User: The target is cytidine deaminase.

Target sequence: MMKRLDKAERVALWQAARQAREYSYCPYSGFAVGAALLCEEGTVVTGCNIENAAFGPTICAERTAVVKAVSEGRRSFRAIAIVGGPADGELTECYPCGVCRQVLSEFVLPDRFEVICGSAEEDLKSLTIEELLPHSFALRPEKE

Starting nanobody, numbered sequentially along the chain: EVQLVESGGGLVQAGGSLRLSCVASGITIGKASMAWYRQPPGNERDWVATIGDDFKVYADSVKGRFTVSRDNAKNTLYLQMNSLEPEDTATYYCWDFRDSIWGQGTLVTVSS

Expert: All structures and changes in binding discussed here come from a computational model that evaluates predicted interfaces, and none is measured.

User: What does S100H do in the binder's CDR3?

Expert: Predicted binding is weaker. Ser100 hydrogen-bonds to target Asp6 and rests against target Glu9. Histidine bonds to Glu9 instead, while binder Ala32 and Trp95 lose contact with target Gly42 and Ala8, respectively. The small hydroxyl probably fits this acidic patch better than a ring does. The starting design remains the parent sequence.

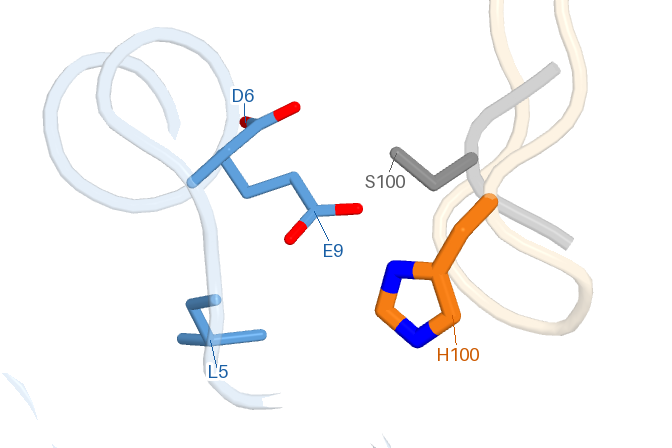
S100H beside target Leu5, Asp6 and Glu9, with the old side chain in gray, the new one in orange and target residues in blue. Throughout, dashed lines are the polar contacts of just the one model drawn; the description keeps to bonds found in a majority of the models.

User: And R98K, in the same loop?

Expert: This candidate scores about level with the parent sequence and is not adopted. Arginine and lysine both lie against target Glu41, so either long, positively charged side chain appears to suit that acidic loop.

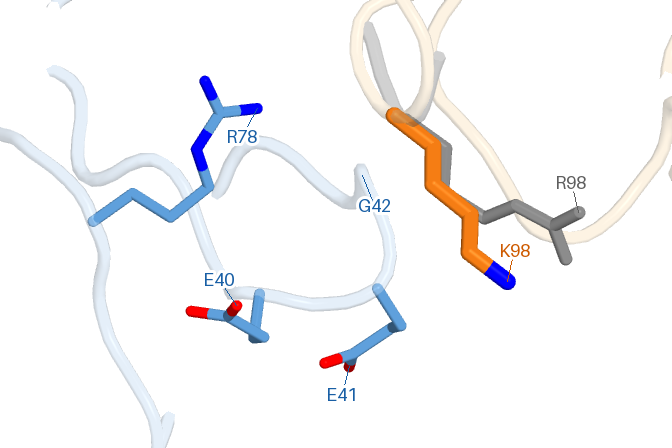
R98K with target Glu40, Glu41, Gly42 and Arg78.

User: What about D54Y in CDR2 together with R98Y?

Expert: The pair makes a much poorer predicted binder and is set aside. Binder Asp54 only grazes target Lys68, and its replacement only grazes target Glu72. Tyr98 still meets target Glu41. Each substitution removes a charge near an opposite one, which may matter, but their effects cannot be separated.

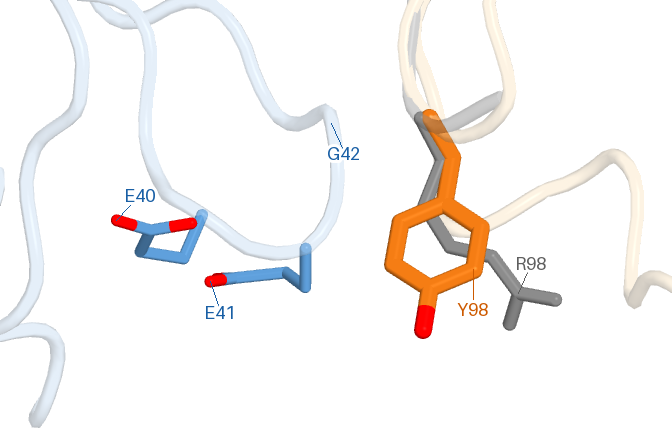
R98Y with target Glu40, Glu41 and Gly42.

User: How does T50D fare in CDR2?

Expert: The modelled interaction gets weaker, so Thr50 stays. Threonine hardly reaches target Ala12, whereas aspartate sits against it, and binder Ala32 loses touch with target Gly42. A carboxylate likely pays for shedding water here, since alanine's methyl group offers it no polar partner.

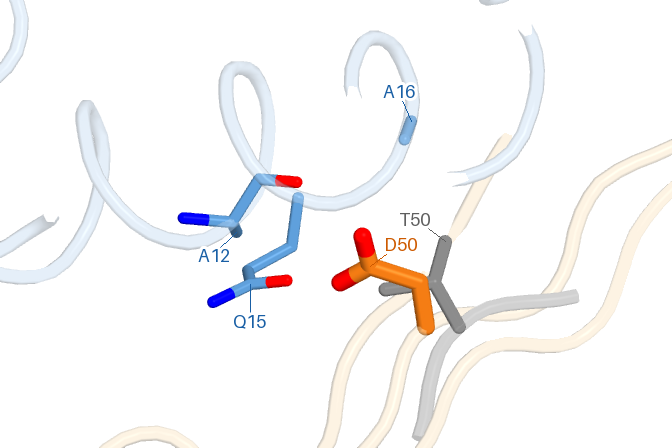
T50D near target Ala12, Gln15 and Ala16.

User: Suppose A32E in CDR1 is combined with R98P.

Expert: That candidate scores far below the parent sequence and is dropped. The binder shifts, and the contacts of Ala32 with target Gly42 and Arg98 with target Glu41 give way to glancing ones. Binder Trp95 also leaves target Ala8, and binder Phe97 leaves target Leu13 and Val44. Glutamate may be repelled by the acidic loop, or proline may distort CDR3; either could be responsible.

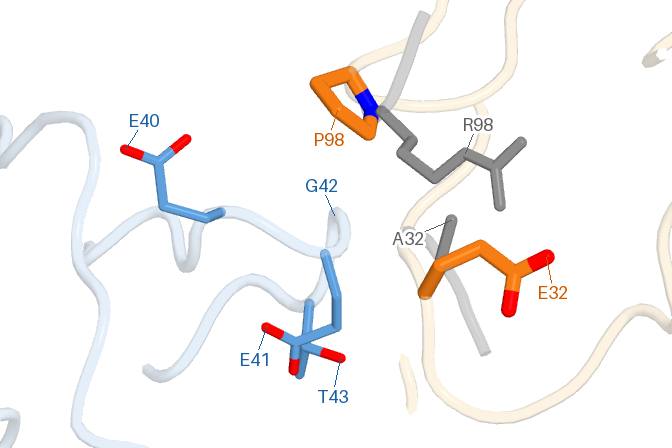
A32E and R98P with target Glu40, Glu41, Gly42 and Thr43.

User: What happens with K31H in CDR1?

Expert: It is a poorer predicted binder, and Lys31 is retained. Lysine's backbone hydrogen-bonds to target Thr43, but histidine merely brushes Thr43 and target Arg74. Binder Arg98 gains a bond to the backbone of target Glu41, while binder Ala32 comes away from target Gly42. Since the lost bond belongs to the backbone, the cause may be a small change in how CDR1 sits.

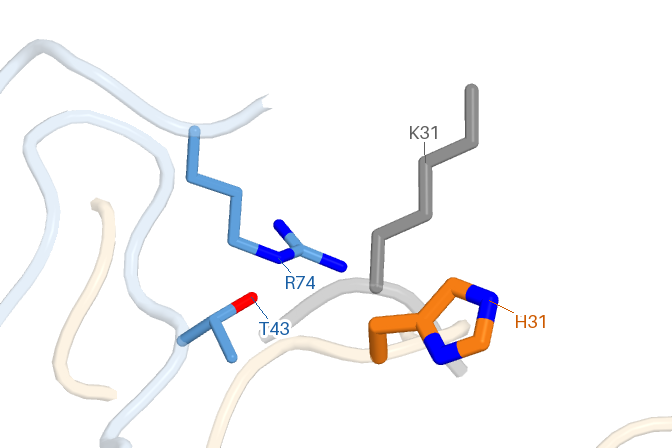
K31H with target Thr43 and Arg74.

User: And F55N in CDR2?

Expert: Predicted binding is far weaker, and the substitution is discarded. Phe55 covers target Ala16, Val44 and Thr46, a largely nonpolar patch spanning a helix and a strand. With asparagine, the model finds no reliable placement for the binder. A short polar amide presumably cannot replace the surface that the ring buries.

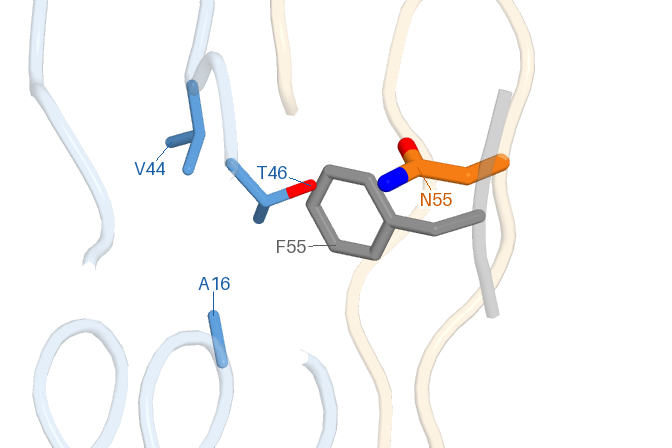
F55N with target Ala16, Val44 and Thr46.

User: What does F97S do in CDR3?

Expert: The modelled interaction gets much weaker, so the parent sequence stands. Phe97 nestles among target Ala12, Leu13, Leu38, Gly42 and Val44, and the serine candidate has no dependable binding position. Serine would leave this hydrophobic hollow mostly empty, which suggests that filling it anchors the binder.

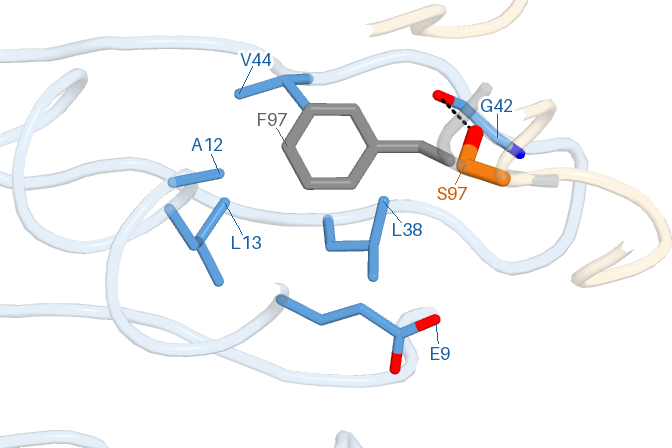
F97S with target Glu9, Ala12, Leu13, Leu38, Gly42 and Val44.

User: How about A32I in CDR1?

Expert: This is a better predicted binder, and it becomes the parent sequence. Like alanine, isoleucine rests on target Gly42, and elsewhere the backbone of binder Tyr58 gains a hydrogen bond to target Gln19. Glycine leaves the target's backbone exposed, so a larger nonpolar side chain may cover it more fully, though the contacts alone do not establish that.

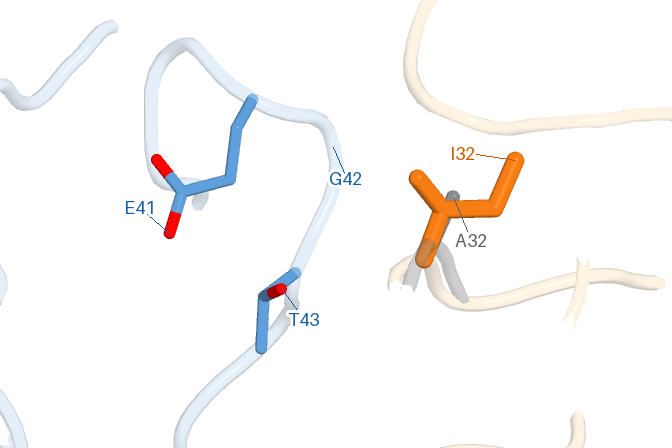
A32I with target Glu41, Gly42 and Thr43.

User: With Ile32 in place, what does V57S do in CDR2?

Expert: Predicted binding is essentially unchanged, and Val57 stays. Serine touches target Gln19 as valine does, although the backbone bond from binder Tyr58 to Gln19 disappears. Neither that bond nor valine's branched shape seems essential.

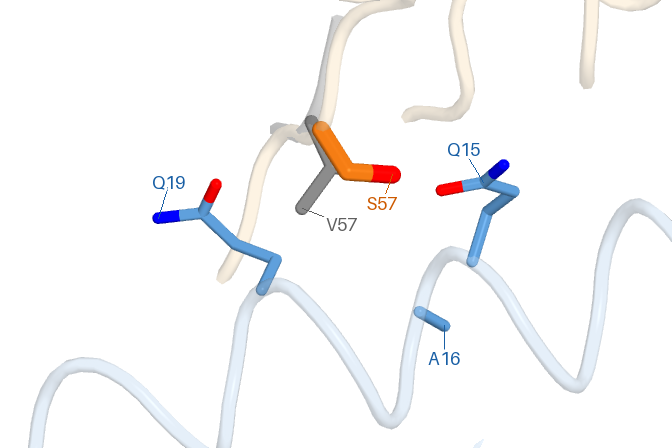
V57S near target Gln15, Ala16 and Gln19.

User: What if V57A and F97M are made together?

Expert: The candidate scores above the parent sequence and replaces it, so Ile32, Ala57 and Met97 all carry forward. Ala57 keeps the contact with target Gln19. Met97 holds on to target Ala12, Leu38 and Val44, giving up Leu13 and Gly42 while reaching Glu9. Its flexible, nonpolar chain plausibly suits the hollow.

Elsewhere, binder Ser33 loses its hydrogen bond to the backbone of target Val44, and binder Trp47 leaves target Ala12. Binder Asp53 loses its salt bridge to target Arg74, which now lies near the like-charged binder Lys31. These changes do not explain the gain, and neither substitution can be credited alone.

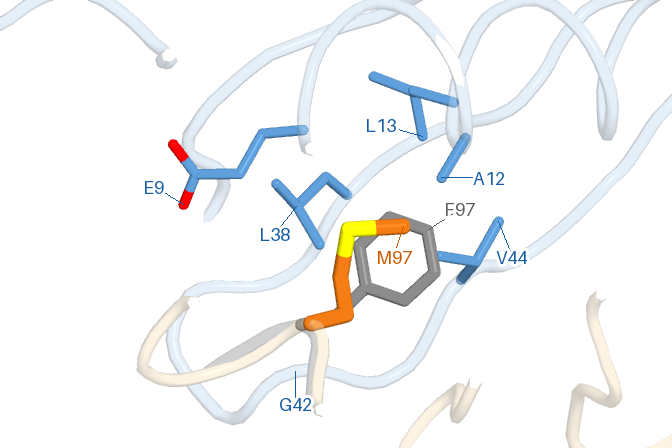
F97M with target Glu9, Ala12, Leu13, Leu38, Gly42 and Val44.

User: What is the result of S100Y?

Expert: It is a far poorer predicted binder and is not kept. Serine's bond to target Asp6 and its contact with Glu9 have no identifiable replacement, because the model cannot place this candidate with confidence. Taken with histidine, tyrosine suggests that there is little room for a ring here.

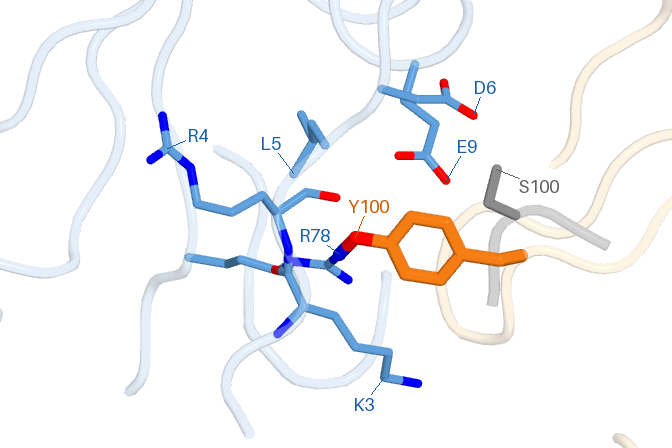
S100Y with target Lys3, Arg4, Leu5, Asp6, Glu9 and Arg78.

User: And M97F combined with R98K?

Expert: The modelled interaction stays about as strong, so the parent sequence is unchanged. Phe97 regains target Leu13 and Gly42 and lets go of Glu9. Lys98 touches only target Glu41, where arginine now also reaches Gly42. The binder's Ser33 bond to target Val44 and Trp47 contact with target Ala12 return, and binder Lys31 no longer sits close to target Arg74. Both methionine and phenylalanine appear acceptable in the hollow, though the accompanying lysine blurs the comparison.

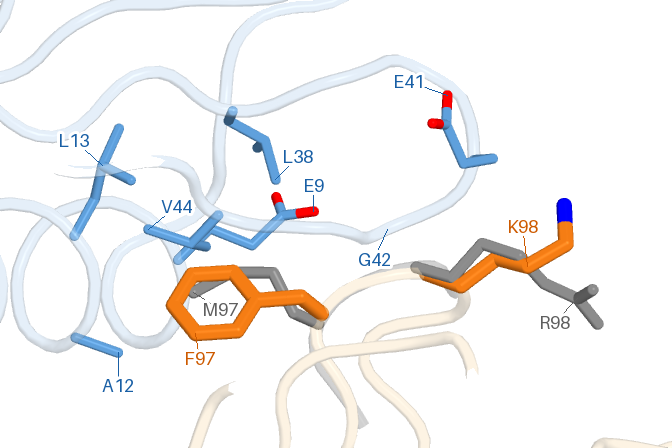
M97F and R98K with target Glu9, Ala12, Leu13, Leu38, Glu41, Gly42 and Val44.

User: How does K31W compare?

Expert: It scores roughly the same as the parent sequence, which keeps Lys31. Tryptophan removes the positive charge near target Arg74 and restores the backbone hydrogen bond to target Thr43. Both look helpful, so the contacts do not account for the flat result. Tolerance of tryptophan also argues against bulk as the problem with histidine.

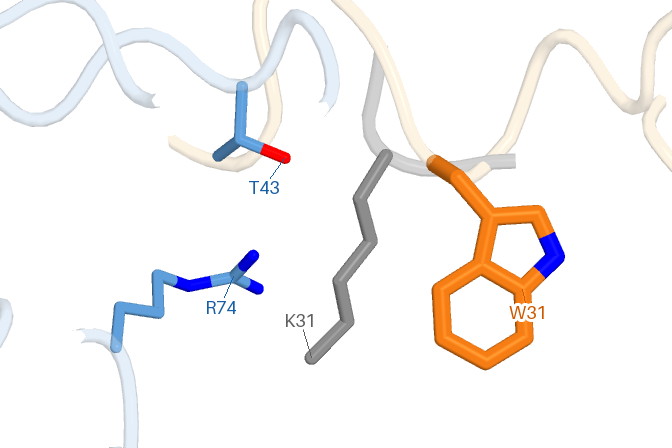
K31W with target Thr43 and Arg74.

User: What about S33K in CDR1 along with R98P?

Expert: Predicted binding is much weaker, and neither substitution is kept. In the parent sequence, Ser33 forms a backbone-to-backbone hydrogen bond with target Gly42 and sits against Val44, while Arg98 lies along target Glu41 and Gly42. The candidate yields no trustworthy arrangement. Lysine may crowd a close backbone pairing, but proline is also suspect: both candidates containing it fare badly, though it never appears alone.

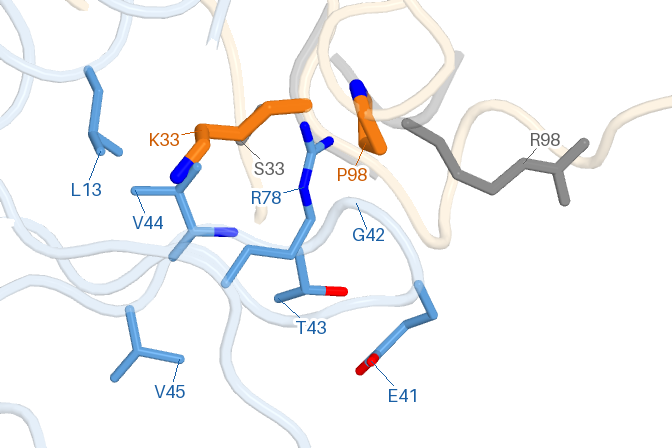
S33K and R98P laid onto the parent sequence's pose, with target Leu13, Glu41, Gly42, Thr43, Val44, Val45 and Arg78.

User: What does W95E do in CDR3?

Expert: This candidate falls far below the parent sequence in predicted binding, so Trp95 stays. Tryptophan spreads over target Ala8, Glu9 and Ala12; glutamate touches only Glu9, putting two negative charges together. Binder Tyr37 loses its bond to the backbone of target Ala8, and binder Ala57 leaves target Gln19. There are gains, including binder Tyr37 and Trp47 reaching target Ala12, but they apparently cannot offset the repulsion and the lost aromatic cover.

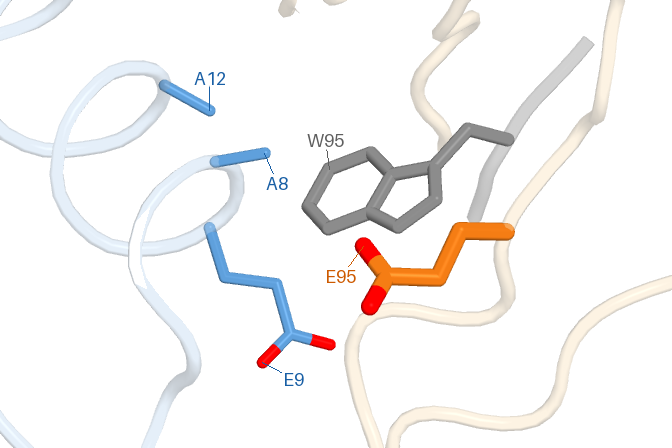
W95E with target Ala8, Glu9 and Ala12.

User: And M97K?

Expert: The modelled interaction is far weaker, and Met97 remains. Methionine contacts target Glu9, Ala12, Leu38 and Val44, whereas lysine leaves the binder's position uncertain. The two are similar in length, so the likely cost is burying a charge among nonpolar residues, even with Glu9 nearby.

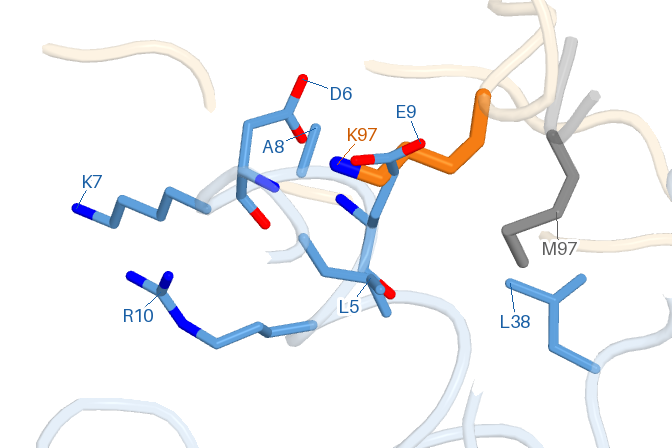
M97K laid onto the parent sequence's pose, with target Leu5, Asp6, Lys7, Ala8, Glu9, Arg10 and Leu38.

User: Which design is best overall?

Expert: The one carrying A32I, V57A and F97M. It is a better predicted binder than the starting nanobody, and its interface is modelled with confidence.

Final sequence: EVQLVESGGGLVQAGGSLRLSCVASGITIGKISMAWYRQPPGNERDWVATIGDDFKAYADSVKGRFTVSRDNAKNTLYLQMNSLEPEDTATYYCWDMRDSIWGQGTLVTVSS

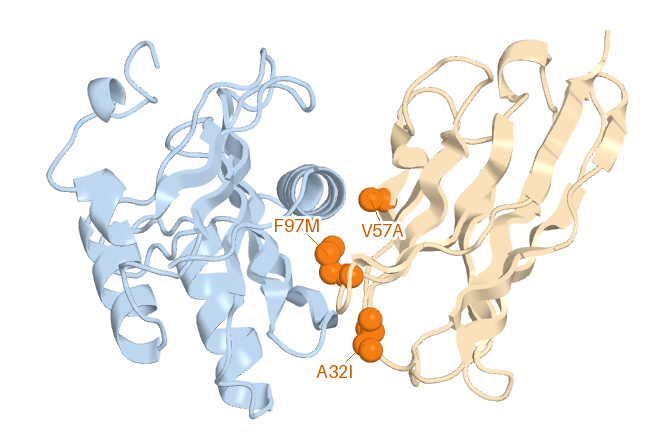
The whole final complex, with the target in pale blue, the binder in pale orange and the side chains that differ from the start as orange spheres.

User: So what does this target want from a binder?

Expert: The predictions favor nonpolar cover over the target's helix and the neighboring strands. That means binder Trp95 across target Ala8 and Ala12, binder Phe55 on target Ala16, Val44 and Thr46, and methionine or phenylalanine at binder position 97, against target Leu38 and Val44.

Along the target's Glu41 and Gly42, they favor isoleucine at binder position 32, the backbone pairing of Ser33, and arginine or lysine at 98. Serine suits position 100, beside target Asp6. Position 57 accepts several small side chains, and 31 accepts lysine or tryptophan.

The binder's framework contributes too, although it is not varied here. Tyr37 and Trp102 meet target Ala8, Trp47 covers target Val11 and Gln15, and Glu44 and Asp60 form salt bridges with target Lys7 and Arg18, respectively.

The predictions argue against small polar residues at binder positions 55 and 97, lysine at 97, acids at 50 and 95, rings at 100, histidine at 31 and, less certainly, proline at 98.